Side-chain replacements in a minibinder against an Asgard macro domain protein

The target, a macro domain-containing protein from the Asgard group: MKKIAETRYKNLVIQVFHGNITDLTVDAIVNPSNKYLKMDSGIALAIKKAAGKVVEDEAFNILKNYKNQSHLKDYGGFCPIGEAVITTAGNLKPNIKFIIHTPIMNDLIEESNRNRLLSAIRATMQRAYELWWNLGLDKDSVEVKSIAFPAMGIESGGITKKKSAKAIIDGIINQSNTYFVNAPLNNIILCDIDLEMVEEFKNGLKYFEED

The starting design, a 71-residue minibinder: MKKRMAVRYKVGDRNIIYVLEKDGDVINIYRLEGSDVDLDDFDGEFVETVPVKNLSFTDAIRIVEEVVKEL

Predicted complex (target, then binder):
Amino acid sequence: MKKIAETRYKNLVIQVFHGNITDLTVDAIVNPSNKYLKMDSGIALAIKKAAGKVVEDEAFNILKNYKNQSHLKDYGGFCPIGEAVITTAGNLKPNIKFIIHTPIMNDLIEESNRNRLLSAIRATMQRAYELWWNLGLDKDSVEVKSIAFPAMGIESGGITKKKSAKAIIDGIINQSNTYFVNAPLNNIILCDIDLEMVEEFKNGLKYFEED
Amino acid sequence: MKKRMAVRYKVGDRNIIYVLEKDGDVINIYRLEGSDVDLDDFDGEFVETVPVKNLSFTDAIRIVEEVVKEL
Repeated sequence: MKKIAETRYKNLVIQVFHGNITDLTVDAIVNPSNKYLKMDSGIALAIKKAAGKVVEDEAFNILKNYKNQSHLKDYGGFCPIGEAVITTAGNLKPNIKFIIHTPIMNDLIEESNRNRLLSAIRATMQRAYELWWNLGLDKDSVEVKSIAFPAMGIESGGITKKKSAKAIIDGIINQSNTYFVNAPLNNIILCDIDLEMVEEFKNGLKYFEED
Repeated sequence: MKKRMAVRYKVGDRNIIYVLEKDGDVINIYRLEGSDVDLDDFDGEFVETVPVKNLSFTDAIRIVEEVVKEL
């Protein structure tokens, strides 16, 4: 695991890492998923292999019992694009506490790849804020202070590495300029095993400096 | 410290920010004009108070979206 670059945006420290996302020490990692949250291929399968099948089973149970995550309306047993589901990190604990699953892959054709990524980033960050927001006066606070994003939409979504990096970064910027929170989230990690993807994340850090 | 969130909307050339402040079992909603806000020190016009019981972060955003639609 190697840190490649860093910048700041508002209260966020944005870091680029080269390595396996499941090797990070970070509160949450993102699983770019399908609508059924099946972890059968790509980075989702790699995450399942590292975290255990229990994570996939938790995701399935949440889809079955929507009342356990009040943000999910009854969509009929799936998580639509623009939503996200949070599970434990299974065997990746304690170094990773949560996995945030957000659909970006659709068997149906019609949404632009960029818009799917933008909505996935929004949903992911809002799901992390909801853990903090919904903590009442309970003695133990469950907080997400850091989130790691992998490359999204490349293998199954038909988007280039450059466009993936830009959409992820634009999504973070859009969320940070539209939704304000005094939550403890202060660190975003952009992480991939592919050096070309890491280079696109690094080059994309310039977008945090453009206003 | 009270937990706060806010949502910014563009209305023409103006930016309107709605602040939701969790205060025990209610949410207080404020409105201010601006492109940014310091949630620990802001001056906004009181809009209304709603119950927080069973109200998620997503539901709070939807309440603001309904208010904005009527503008």

The site combined a target strand (Tyr179 to Val181, leading into Asn182) with a helical face running from Gln126 to Trp133. The binder's first strand paired with the target's through backbone hydrogen bonds from Arg4, Ala6 and Arg8. Binder residues Lys3, Met5, Lys22 and Phe57 gathered around target Trp133, while a binder loop carrying Val37, Leu39 and Asp40 covered target Phe180 to Asn182. All structures and binding outcomes here were predictions, with no affinity measurements behind them.

Trial 1. It would seem from the model that Ala6Val with Arg62Trp left affinity far below that of the starting design. Ala6 had lain against target Phe180 and bonded to its backbone, whereas Arg62 had no stable target contact. The variant could not be placed reliably, so crowding of the paired strands by a branched valine was only a possible explanation.

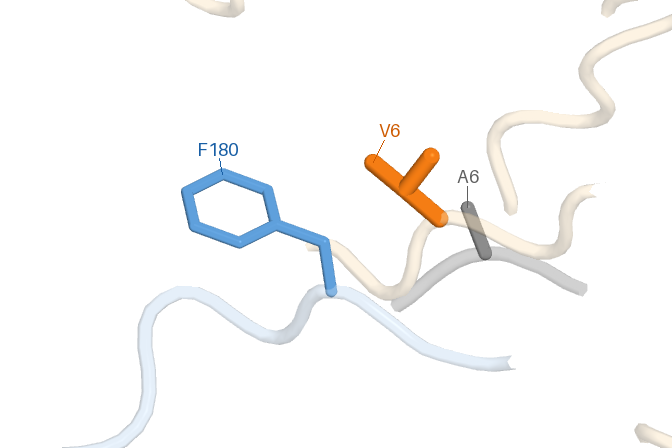
Ala6Val beside target Phe180, with the old side chain gray, the new one orange and target residues blue. Only one of the repeated predictions is pictured each time, with dashes for its possible hydrogen bonds; the description keeps to bonds found in a majority of the models.

Trial 2. Binding was modelled for Ser35Gln, Leu39Met and Phe57Leu together, and the result was a loss relative to the starting design. Leu57 kept target Tyr129, Glu130 and Trp133 but gave up Gln126 and Val181, suggesting that it covered this face less well than a ring. Met39 held only target Phe180, and binder Asp40 lost its hydrogen bond to target Asn182. Position 35, in a loop, remained peripheral.

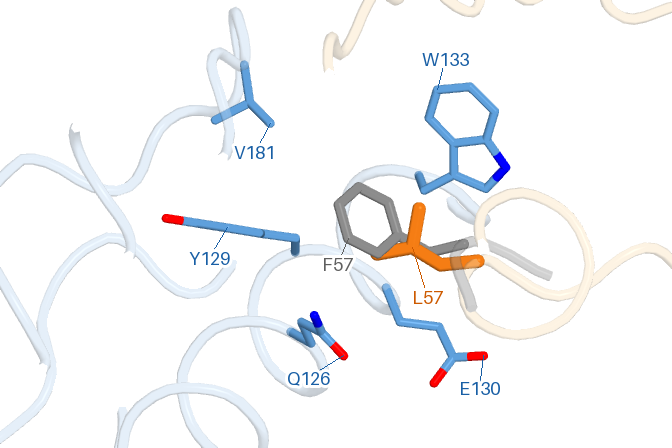
Phe57Leu among target Gln126, Tyr129, Glu130, Trp133 and Val181.

Trial 3. According to the prediction, the Leu39Val, Phe57Tyr variant bound better than the starting design, and it became the best design so far. Tyr57 kept the ring's contacts with the target helix, though not with Val181, and added hydrogen bonds to target Gln126 and, through its own backbone, Asn134. The smaller Val39 still reached target Phe180, Val181 and Asn182. Binder Thr58 exchanged its hydrogen bond to target Arg127 for one to the Ser70 backbone. The tyrosine hydroxyl plausibly helped, but neither replacement was tested alone.

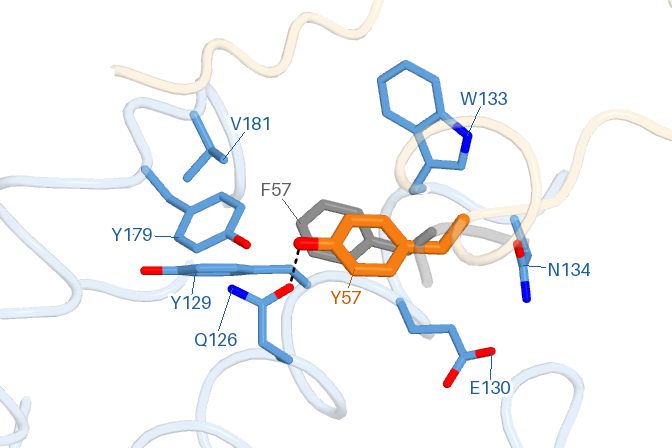
Phe57Tyr with target Gln126, Tyr129, Glu130, Trp133 and Asn134.

Trial 4. Ala6Lys with Asp40Tyr was a large predicted loss against the best design so far. No dependable binding arrangement emerged. A long, charged lysine may have fitted poorly beside target Phe180, and tyrosine removed the carboxylate of Asp40, which had hydrogen-bonded to target Asn182.

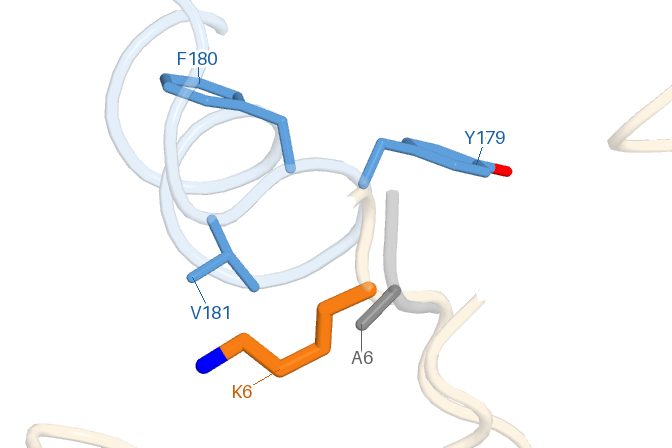
Ala6Lys beside target Tyr179, Phe180 and Val181.

Trial 5. Val39Tyr with Thr58Asn appeared to leave computed affinity much lower. Of valine's three target partners, Tyr39 retained only Val181, and Asn58 lost the bond to target Ser70. The hydrogen bonds from binder Asp40 to target Asn182 and from binder Tyr57 to target Gln126 also disappeared. The ring may have been too bulky for this loop position.

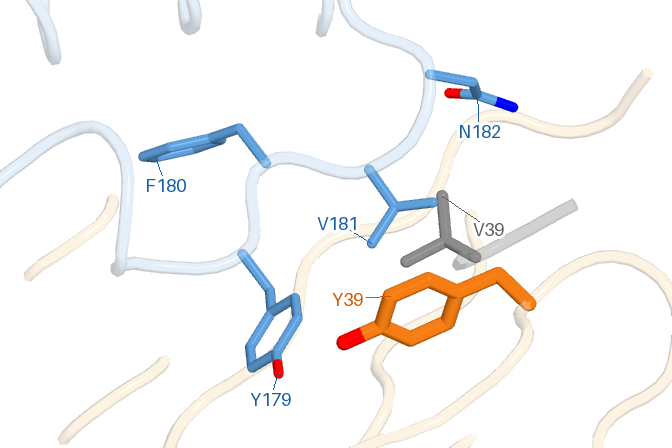
Val39Tyr next to target Phe180, Val181 and Asn182.

Trial 6. For Arg4Lys with Ala6Val, the modelled result was a large loss relative to the best design so far. Both positions had paired through their backbones with the target, at Asn182 and Phe180, and the variant's placement was uncertain. Ala6Val had now given this result with two different partners, which cast more suspicion on it than on the charge-preserving Arg4Lys.

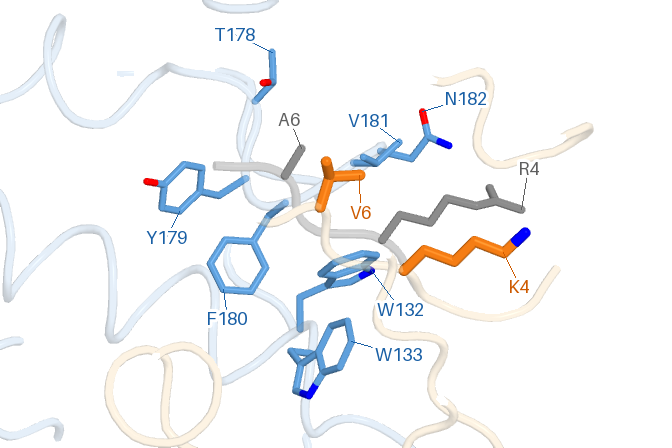
Arg4Lys and Ala6Val along target Thr178 to Asn182.

Trial 7. The Lys3Leu, Leu20Gln variant was predicted to bind far worse than the best design so far. Lys3 had rested against target Trp132 and Trp133 and donated a hydrogen bond to the Trp132 backbone, which a leucine side chain cannot do. Leu20 only grazed target Trp133, but a polar residue in this second strand might have unsettled the binder's fold. No trustworthy complex was obtained to distinguish these possibilities.

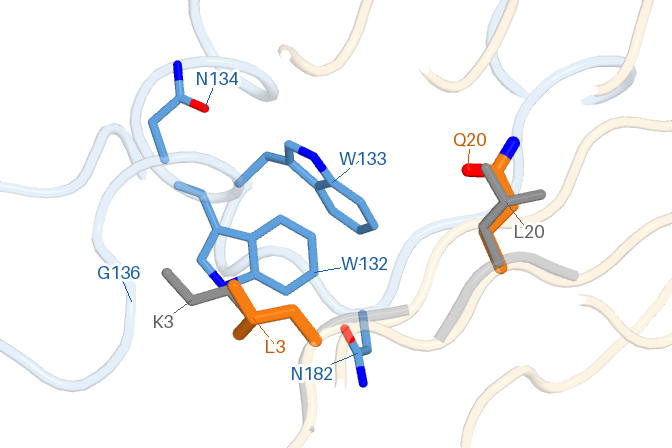
Lys3Leu and Leu20Gln with target Trp132 and Trp133.

Trial 8. Lys2Arg, Asp40Met and Tyr57His together were a large loss for predicted binding. Arg2 preserved the backbone bond to target Asn182, while Met40 touched that residue without hydrogen-bonding to it. His57 stayed against target Gln126, Tyr129 and Glu130 but lost Trp133 and both of tyrosine's hydrogen bonds, as though its smaller ring could not span the helical face.

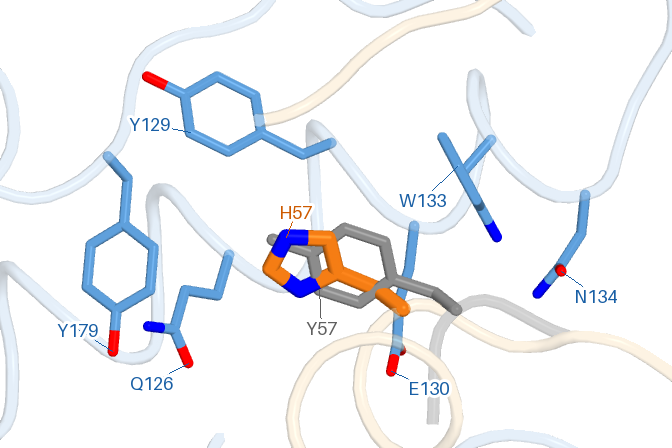
Tyr57His among target Gln126, Tyr129, Glu130, Trp133 and Asn134.

Trial 9. It would seem that Lys22Val with Thr58Asn left predicted affinity far lower. The model found no convincing placement. Lys22, in the second strand, had lain along target Trp133 and bonded to its backbone, a bond that valine's short, nonpolar side chain cannot make. Thr58Asn had also been present in trial 5, so the cause remained open.

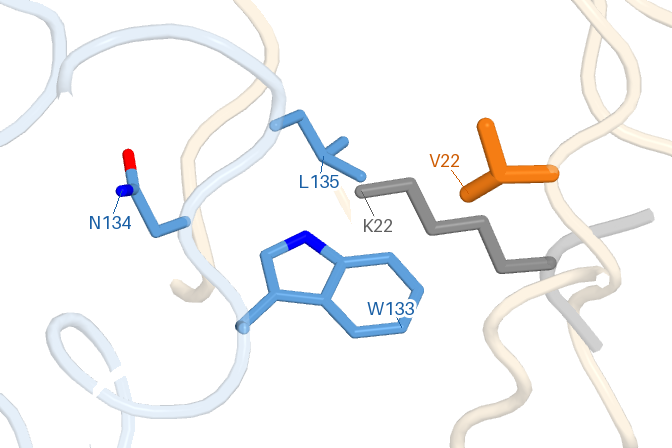
Lys22Val near target Trp133, Asn134 and Leu135.

Trial 10. Binding was computed for Arg4Gln, Lys22Leu and Tyr57His, and it fell far short of the best design so far. The binder shifted on the target, leaving His57 with only glancing contacts. Leu22 touched target Trp133 without the hydrogen bond. Gln4 bonded to target Asn182, but the backbone bonds to that residue from binder positions 2 and 4 were gone. Both halves of the interface seemed to have loosened.

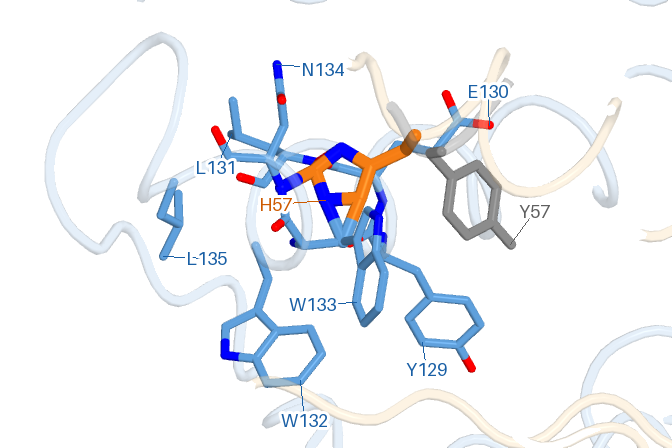
Tyr57His with target Tyr129, Glu130, Trp133 and Leu135.

Trial 11. According to the prediction, the Lys3His, Ile17Val variant bound much worse than the best design so far. His3 actually added a hydrogen bond to the target Trp133 backbone and a contact with Leu135, and the second-strand Ile17 had only brushed target Phe180. The local contacts did not explain the loss, although binder Tyr57 no longer bonded to target Gln126.

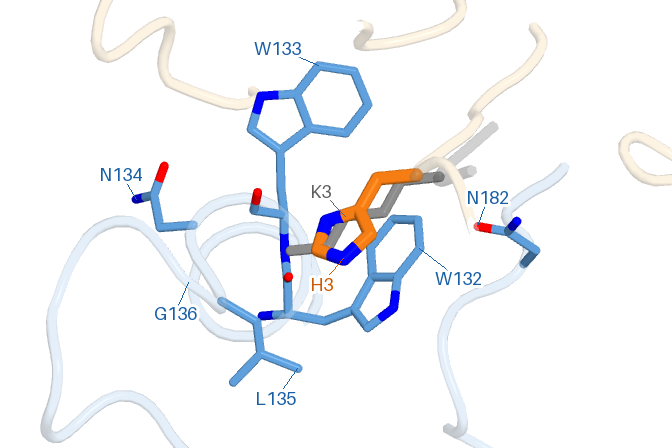
Lys3His beside target Trp132, Trp133 and Leu135.

Trial 12. Lys3Ile with Ala6Gln was a large computed loss for binding. The variant had no reliable position on the target. Isoleucine could not supply lysine's bond to the target Trp132 backbone, and glutamine again put a larger side chain against target Phe180. Either could have been responsible.

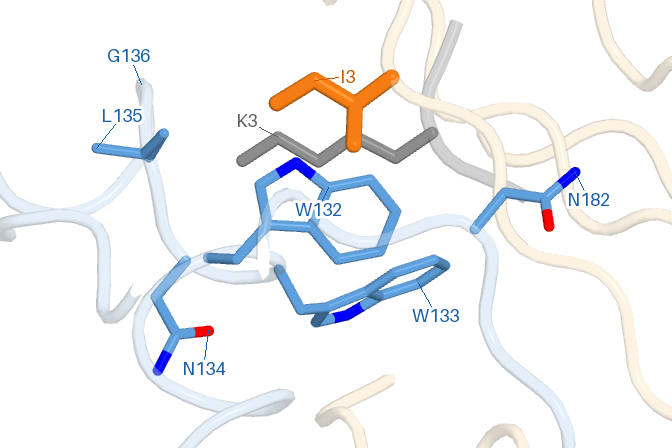
Lys3Ile beside target Trp132 and Trp133.

Trial 13. Val7Met, Arg8Thr and Lys22Leu appeared to leave modelled affinity much lower. Met7 still met target Tyr179, and Thr8 kept the bonds to target Asn177 and Thr178 but lost Phe180. Leu22 again lacked the bond to target Trp133, and binder Lys2 and Arg4 lost their backbone bonds to target Asn182. New contacts with target Leu135 and Ser70 apparently did not compensate for the frayed strand pairing.

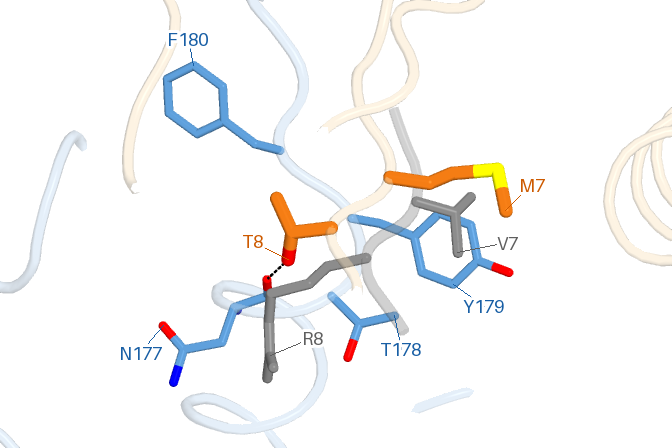
Arg8Thr and Val7Met along target Asn177, Thr178, Tyr179 and Phe180.

Trial 14. Binding was modelled for Val7Ile, Lys22Arg and Thr58Ser, and the result was a gain over the best design so far, so all three were carried forward. Arg22 kept both the contact and the hydrogen bond with target Trp133 and also reached Leu137. Ile7 stayed against target Tyr179, while Ser58 gave up the bond to target Ser70 and only skimmed His71. Arginine's longer reach was a plausible contributor, but its effect was not isolated.

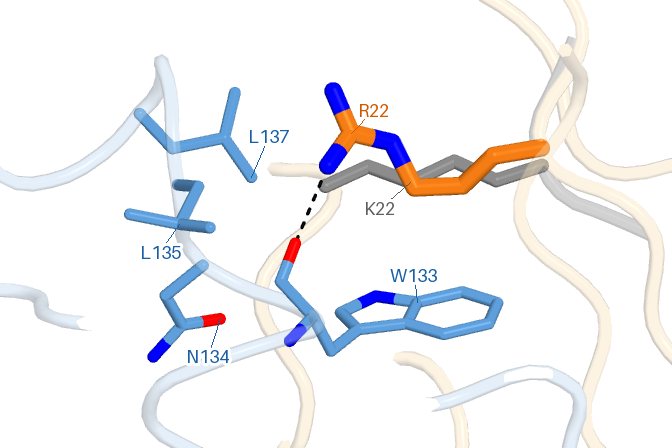
Lys22Arg with target Trp133, Leu135 and Leu137.

Trial 15. The Arg22Gln, Asp40Lys, Ser58Glu variant was predicted to bind far worse than the best design so far. Its placement was too uncertain to assign contacts. Glutamine may have been too short to reproduce arginine's hold on target Trp133 and Leu137, lysine reversed the charge facing target Asn182, and glutamate added a charge at the edge of the site.

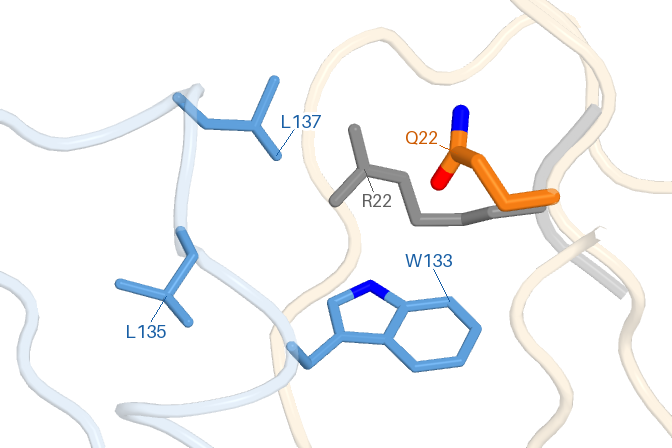
Arg22Gln, with the variant laid onto the earlier design's pose, near target Trp133, Leu135 and Leu137.

The best design overall came from trial 14 and carried Val7Ile, Lys22Arg, Leu39Val, Phe57Tyr and Thr58Ser. It was predicted to bind far better than the starting design, with a confidently modelled interface that also included a salt bridge from binder Asp36 to target Lys10.

The final design: MKKRMAIRYKVGDRNIIYVLERDGDVINIYRLEGSDVDVDDFDGEFVETVPVKNLSYSDAIRIVEEVVKEL

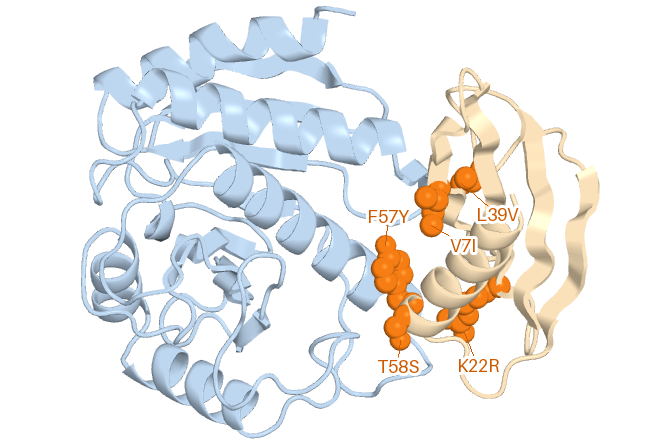
The final complex, with the target pale blue, the binder pale orange and the side chains that differ from the start as orange spheres.

The predictions favored a binder that paired its first strand with target Thr178 to Asn182 while surrounding target Trp133. Along the strand, they favored intact backbone bonds at binder positions 4, 6 and 8, a small alanine at 6 against target Phe180, and a branched hydrophobic residue at 7 against target Tyr179. In the adjoining loop, they favored a compact valine at 39 and aspartate at 40 to bond with target Asn182. Around Trp133, they favored lysine at 3 and arginine or lysine at 22, long side chains able to lie along the ring and bond to the target backbone. At 57 they favored tyrosine, which covered the helix and bonded to target Gln126.

The predictions disfavored designs with larger residues at 6, aliphatic residues at 3 or 22, histidine at 3, leucine or histidine at 57, methionine or tyrosine at 39, asparagine at 58, or any of the replacements tried at 40. Because every trial combined replacements, these preferences remained inferences, best supported where the same pattern recurred with different partners, as it did at position 6.